Student: The target is glutathione-dependent peroxiredoxin from Roseobacteraceae.

Target sequence: MAIEVGERLPEGTLLRRADGRNEEVPTRDLFANRRVVLFGVPGAFTGTCSTAHVPSYMRVMAPLAARGVDEVVCVSVNDPWVMQAWGESTGATMAGITLLADPSGDWVEALGQSFTYAPSGFYGRCRRFSALVEDGVVRIWHEELGAGVCEATAGEAMLAAMA

Starting binder: MSWEELARKFFEQYKDELAKGNDMLLKEVGGDAQKYVNMVLEAMEKSKNPKMMSPFLMGAMLISLVKQGKMSREEAERNMARYFEIISR

Predicted complex (target, then binder):
């Protein structure tokens, strides 16, 4: 079931690498009392995610901060080691983007964003989406109309929707 | 140590990383550079999480503006000093 504007995001626990270990990130703590821009991607190191989606949010970090955004978060159905390496490879981590793993895919499935596309080797992966979330409640929700497209979910589109 | 001294040391210590950071920003900042930087710093002053704007992203942006002739090195140092003051609060 697709998430609608005005709905509260489901609760879950995501992972990241921190200080040589896997750190749990409860989504309640992530979203409580904050304005968070969240985007989901089908996989770390894949083409569109690496060359378009992540860079688009790096470009708009400053104007998002000007709009009162407290954090920009990328979620993917990958393990936290892969997410860490990818964040370093793209420069996303250095830019201040938080990269979180949902390795089971359970949270992504609860969002209604799980998909499988065998020709790319994508099993239980996260559809490309973006959202503005305030205190756990969705205020903006964007999805792409086609595979390999990063337009409606790009950072510039989020910034424009917040105008 | 003053915030200006910290900014100068940061630019010197991380000059190679900051130069590589320019590659993270595939598009140039357009328009009046100082006005854009002021907008960012003012928003950070009001933010609950001012560290969202990474020192490496801020530093890379400022050094890129200097290399493009849109900002002097002295202006970049003052802006970076302001950044450090904000995140230290």
């Amino acid at each position: 079931m697709a998430i609608e504007v005005g709905e509260r995001l489901p609760e879950g626990t995501l992972l990241r690498r921190a200080d040589g270990r896997n750190e749990e990130v409860p989504t309640r703590d992530l979203f409580a009392n904050r304005r968070v821009v969240l985007f989901g991607v089908p996989g770390a190191f894949t083409g569109t995610c690496s060359t378009a989606h992540v860079p688009s949010y790096m470009r708009v970090m400053a104007p998002l901060a000007a709009r009162g955004v407290d954090e920009v978060v990328c979620v993917s159905v990958n393990d936290p080691w892969v997410m860490q390496a990818w964040g370093e490879s793209t420069g996303a981590t250095m830019a201040g983007i938080t990269l979180l793993a949902d390795p089971s895919g359970d949270w992504v499935e609860a969002l209604g964003q799980s998909f499988t596309y065998a020709p790319s080797g994508f099993y239980g992966r996260c559809r490309r989406f973006s959202a503005l979330v305030e205190d756990g409640v969705v205020r903006i929700w964007h999805e792409e109309l086609g595979a390999g497209v990063c337009e409606a979910t790009a950072g510039e589109a989020m910034l424009a929707a917040m105008a | 140590m003053s915030w200006e001294e910290l900014a100068r040391k940061f630019f010197e210590q991380y000059k190679d990383e900051l130069a590589k950071g320019n590659d993270m920003l595939l598009k140039e900042v357009g328009g009046d550079a100082q006005k854009y930087v002021n907008m960012v710093l003012e928003a950070m002053e009001k933010s609950k999480n001012p560290k969202m704007m990474s020192p490496f992203l801020m530093g890379a942006m400022l050094i890129s503006l200097v290399k493009q002739g849109k900002m002097s090195r002295e202006e970049a140092e003052r802006n970076m000093a302001r950044y450090f003051e904000i995140i230290s609060r």

Tutor: None of these binders has been made or tested, so every structure and binding effect is a prediction.

Student: What does the first trial, p.Leu57Phe in the binder's third helix, do?

Tutor: Predicted affinity decreases. Neither version has a reliable placement on the target, so contacts cannot explain why. The starting binder remains the reference, the best design so far.

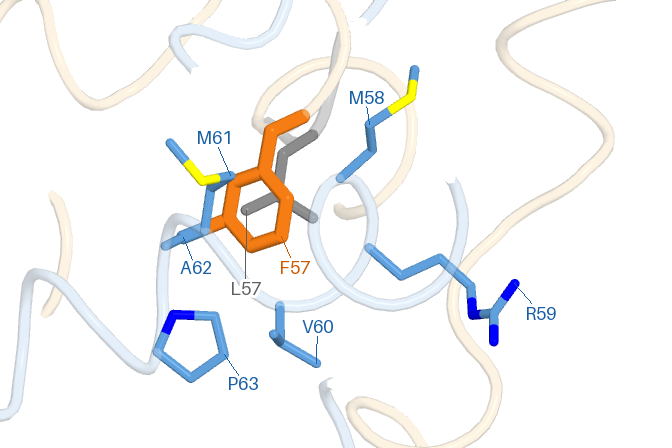
The p.Leu57Phe swap near target Met58 to Pro63, with the old side chain gray, the new one orange and target residues blue. The close-ups each come from a single predicted structure, whose polar contacts are dashed; the description keeps to bonds found in a majority of the models.

Student: And p.Met52Leu, in the binder loop before that helix?

Tutor: The predicted effect is negative. Leucine is still hydrophobic but is shorter and branched; with the docking uncertain, its partners are unknown.

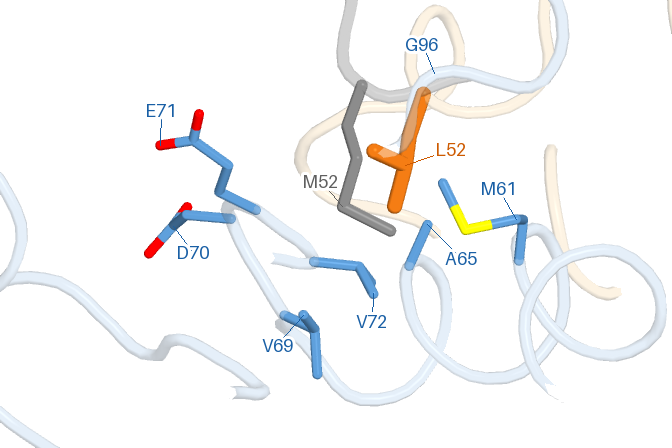
The p.Met52Leu swap with target Met61, Ala65 and Val69 to Val72.

Student: What about an aromatic ring there, p.Met52Phe?

Tutor: It is a poorer predicted binder than the reference. A rigid ring replaces a flexible chain, again without a dependable complex to interpret.

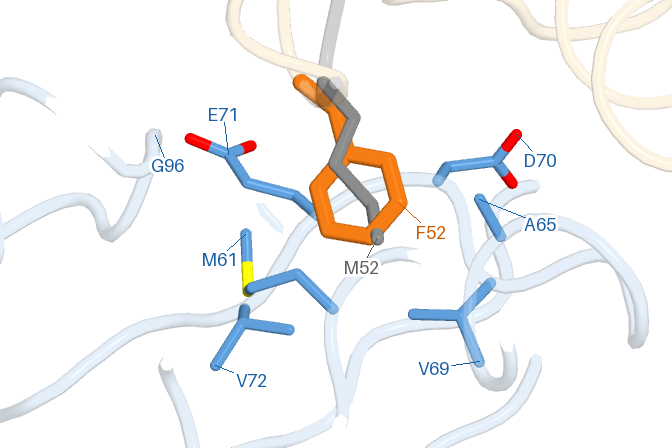
The p.Met52Phe swap with target Met61, Ala65 and Val69 to Val72.

Student: How does p.Ala43Tyr fare in the binder's second helix?

Tutor: It is predicted to impair binding. Tyrosine may be too bulky here, though neither version docks clearly enough to show that.

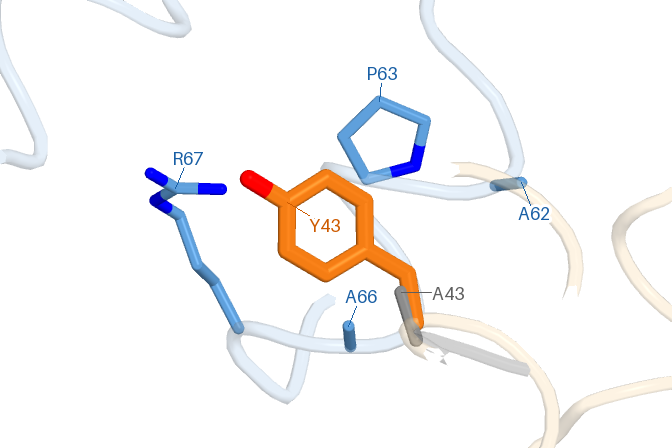
The p.Ala43Tyr swap near target Ala62, Pro63, Ala66 and Arg67.

Student: Back in the loop, what does p.Met52Tyr do?

Tutor: That variant is less likely to bind, by the model. Like phenylalanine, tyrosine falls short of methionine and leaves the binder's placement unresolved.

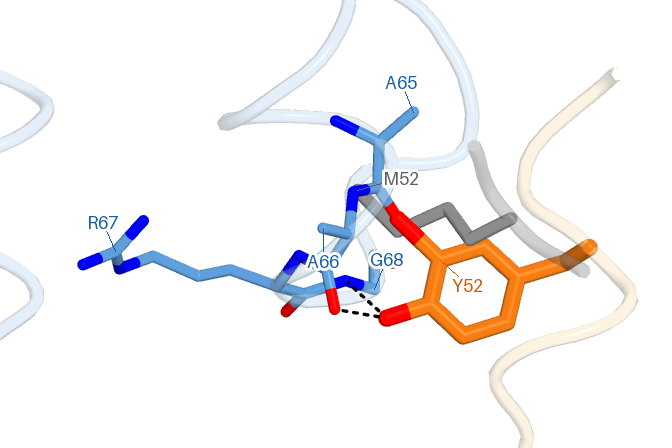
The p.Met52Tyr swap near target Ala65 to Gly68.

Student: And p.Lys27Arg, in the binder's first helix?

Tutor: Predicted affinity is essentially unchanged. The positive charge is preserved, the docking stays uncertain, and the starting binder is still the reference.

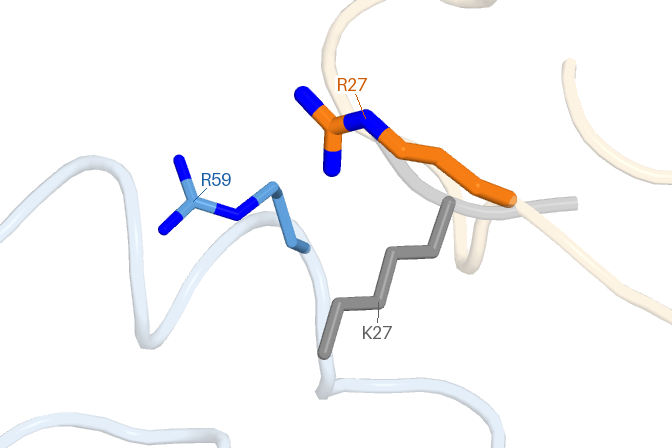
The p.Lys27Arg swap with target Arg59.

Student: What happens with p.Ala43Gly?

Tutor: Predicted affinity increases, and this becomes the reference. The binder now takes a defined position, with its Gly43 just grazing target Ala65 and Ala66. Glycine usually costs helix stability, but it beats alanine here while tyrosine loses, which suggests that the target helix needs room to approach.

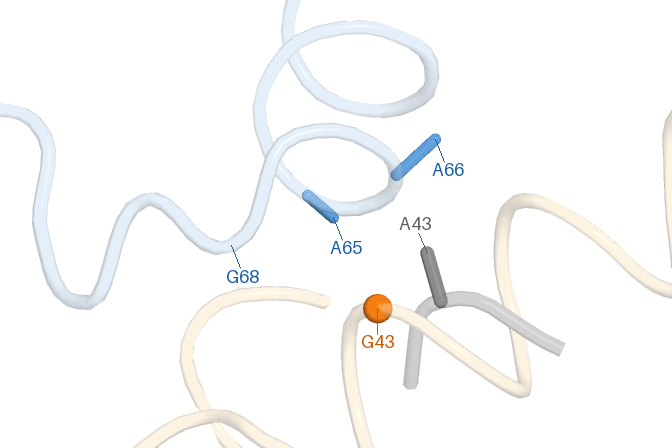
The p.Ala43Gly swap beside target Ala65, Ala66 and Gly68.

Student: What about its neighbor, p.Met44Ile?

Tutor: The predicted effect is positive, so the swap is kept. Both side chains only brush target Ala65, which explains little. Elsewhere, binder Lys48 gains a hydrogen bond to the backbone of target Asn33, and binder Met52 loses contact with target Val72. The benefit may come from a small shift in how the binder sits.

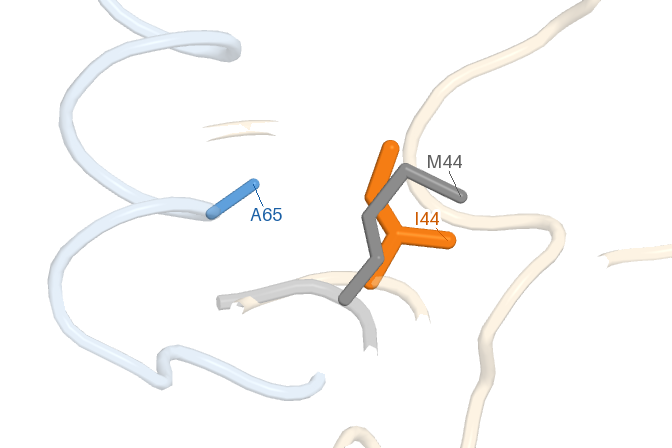
The p.Met44Ile swap beside target Ala65.

Student: On this reference, what does p.Met52Arg do?

Tutor: Predicted affinity decreases sharply. Binder Met52 lies against target Met61, Leu64, Ala65, Val69, Asp70 and Glu71, whereas the arginine variant has no reliable placement. Despite the acidic neighbors, much of this patch is hydrophobic, and burying a charge there is probably costly.

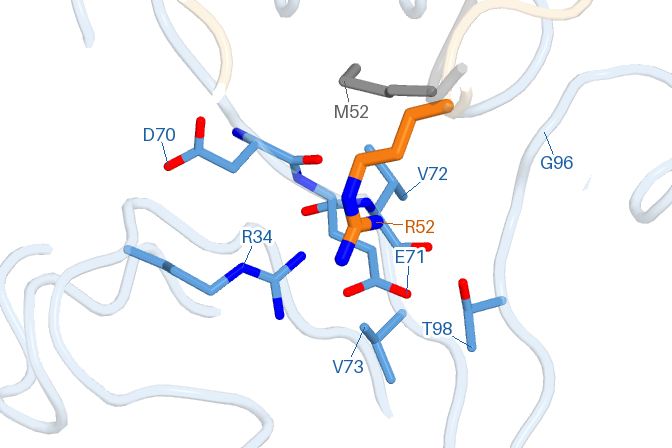
The p.Met52Arg swap overlaid on the reference pose, near target Arg34 and Asp70 to Val73.

Student: And p.Asn49Lys, in the same loop?

Tutor: It is predicted to impair binding. Binder Asn49 hydrogen-bonds to the backbone of target Asp70, while lysine only skims target Arg34, Asp70 and Glu71. Binder Met52 gains contact with target Val72, and binder Met53 with target Met61, but apparently these do not repay the lost bond.

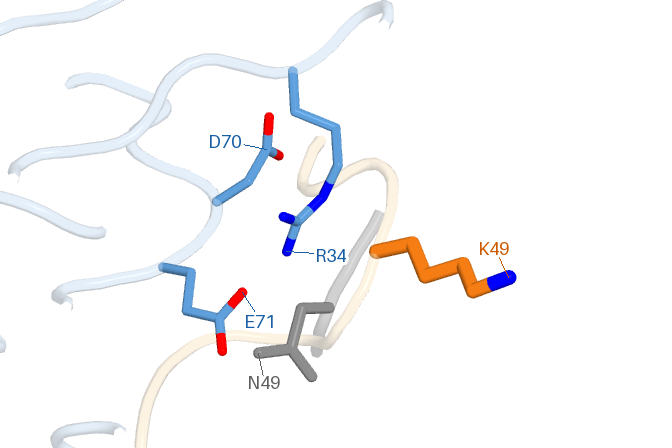
The p.Asn49Lys swap with target Arg34, Asp70 and Glu71.

Student: How does p.Met52Tyr behave in this newer background?

Tutor: It is a far poorer predicted binder. Methionine's fit against the target patch around Leu64 and Val69 gives way to uncertain docking. Taken with leucine, phenylalanine and arginine, this suggests that the site prefers a side chain that is at once flexible, unbranched and nonpolar.

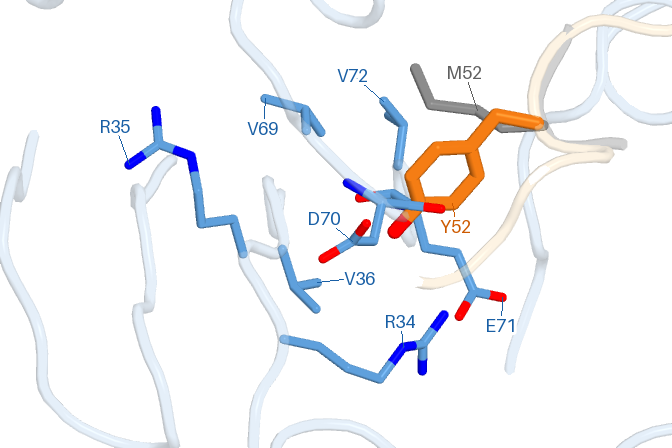
The p.Met52Tyr swap overlaid on the reference pose, near target Arg34 to Val36 and Val69 to Val72.

Student: What about p.Ser47Tyr, at the end of the binder's second helix?

Tutor: The predicted effect is negative. Serine hydrogen-bonds to target Asp70, whereas tyrosine rests on target Ala66, Arg67 and Gly68. Binder Lys48 also loses its hydrogen bonds to target Asn33 and Asp70, although binder Met52 picks up target Val72. The polar network seems worth more than the added packing, so serine stays.

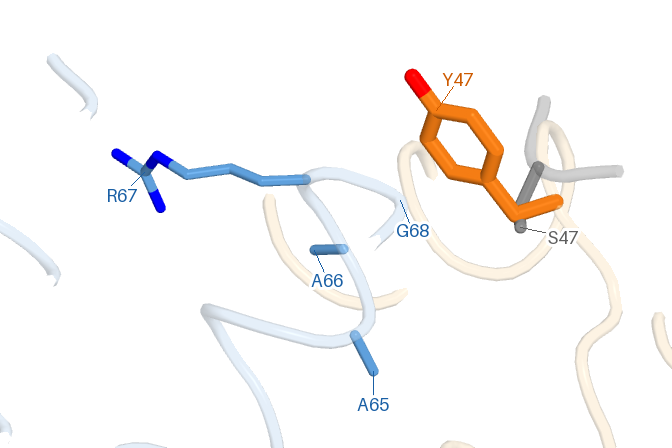
The p.Ser47Tyr swap near target Ala65 to Gly68.

Student: And p.Met53Val, in the binder's loop?

Tutor: This variant is more likely to bind, by the model, and becomes the reference. Methionine presses on target Ala62, while valine only lightly meets target Met61, Ala62 and Ala65. Those contacts do not explain the gain; perhaps a compact, branched residue steadies the loop.

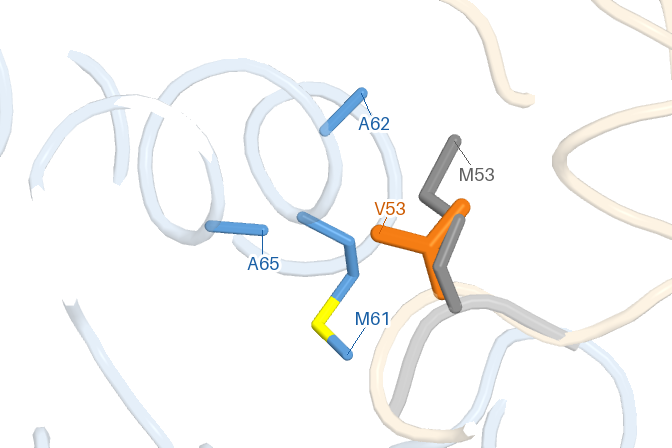
The p.Met53Val swap with target Met61, Ala62 and Ala65.

Student: What does p.Leu26Lys do in the first helix?

Tutor: Predicted affinity decreases. The backbone of binder Leu26 hydrogen-bonds to the backbone of target Arg59, while lysine keeps no consistent contact. Lysine has the same backbone groups, so the effect is presumably indirect, perhaps through how the helix is positioned.

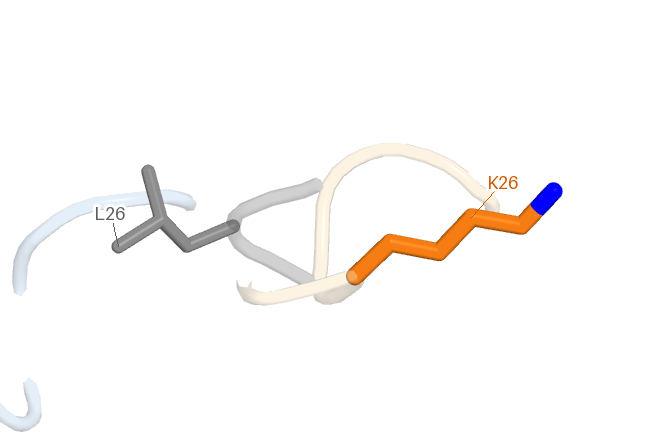
The p.Leu26Lys swap, with no target residue near enough to draw.

Student: And next door, p.Leu25Met?

Tutor: It is predicted to improve binding and is carried forward. Leucine hardly reaches target Arg59, whereas methionine settles against target Pro63, possibly because an unbranched chain adapts better to the ring. Binder Phe10 also gains packing with target Met58 and Ala95, and binder Tyr14 with target Met58, while binder Asn49 loses its packing against target Asp70.

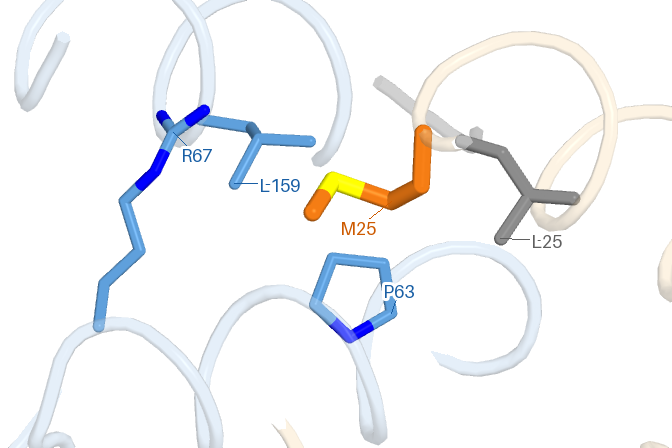
The p.Leu25Met swap with target Pro63, Arg67 and Leu159.

Student: What about p.Gly21Ile, a turn earlier in that helix?

Tutor: Predicted affinity increases greatly, making this the reference. Glycine scarcely meets target Arg59 and Pro63, but isoleucine nestles against both, along with target Val60 and Glu156. It probably fills an empty space, and it also suits a helix better than glycine.

Nearby contacts rearrange too. Binder Phe10, Tyr14 and Leu18 all gain packing against target Arg59. In exchange, Phe10 leaves target Ala95, and Tyr14 gives up target Met58 and a hydrogen bond to the backbone of target Thr90.

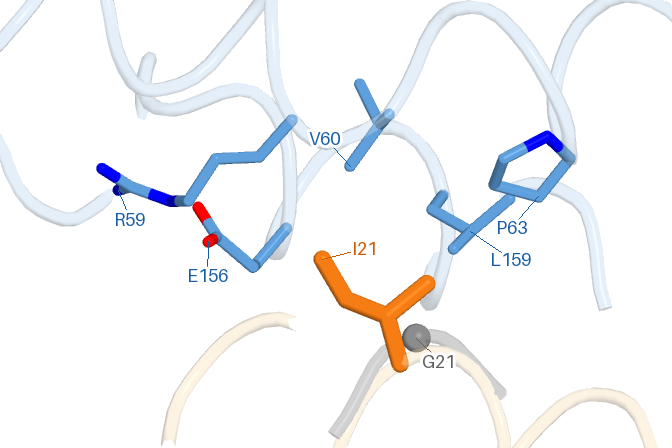
The p.Gly21Ile swap with target Arg59, Val60, Pro63, Glu156 and Leu159.

Student: Which design ranks highest overall?

Tutor: The one carrying p.Gly21Ile/p.Leu25Met/p.Ala43Gly/p.Met44Ile/p.Met53Val. It is a far better predicted binder than the start, with a confidently modelled interface.

Its sequence: MSWEELARKFFEQYKDELAKINDMMLKEVGGDAQKYVNMVLEGIEKSKNPKMVSPFLMGAMLISLVKQGKMSREEAERNMARYFEIISR

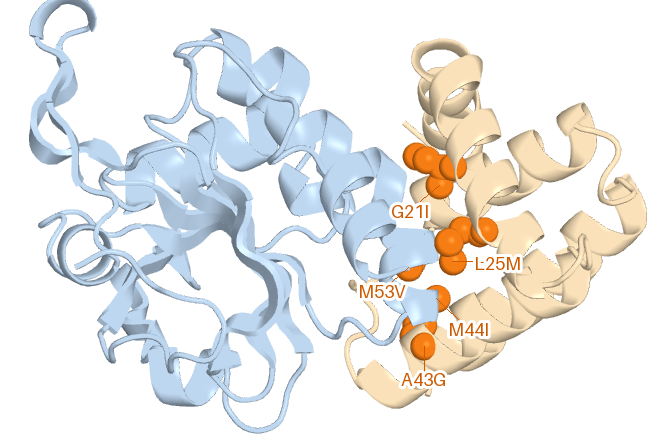
The whole final complex, with the target pale blue, the binder pale orange and side chains that differ from the start as orange spheres.

Student: So what does this target want from a binder?

Tutor: The predictions favor hydrophobic cover along the target helix from Met58 to Arg67. Binder Ile21 and Met25 supply substantial nonpolar side chains around target Pro63, while binder Phe10, Tyr14 and Leu18 gather on target Arg59. In the final model, binder Phe56 and Leu57 cover target Met58 and Ala95, and binder Glu28 forms a salt bridge with target Arg67, although no swap tests that bridge.

Further along the binder, the predictions favor glycine at 43, isoleucine at 44, flexible methionine at 52 and compact valine at 53. They also favor the small polar Ser47 and Asn49 beside target Asp70. They disfavor tyrosine's bulk at binder positions 43 and 47, lysine at 26 or 49, and branching, rings or positive charge at 52. Phenylalanine at 57 also ranks lower, though only the uncertainly docked starting background supports that.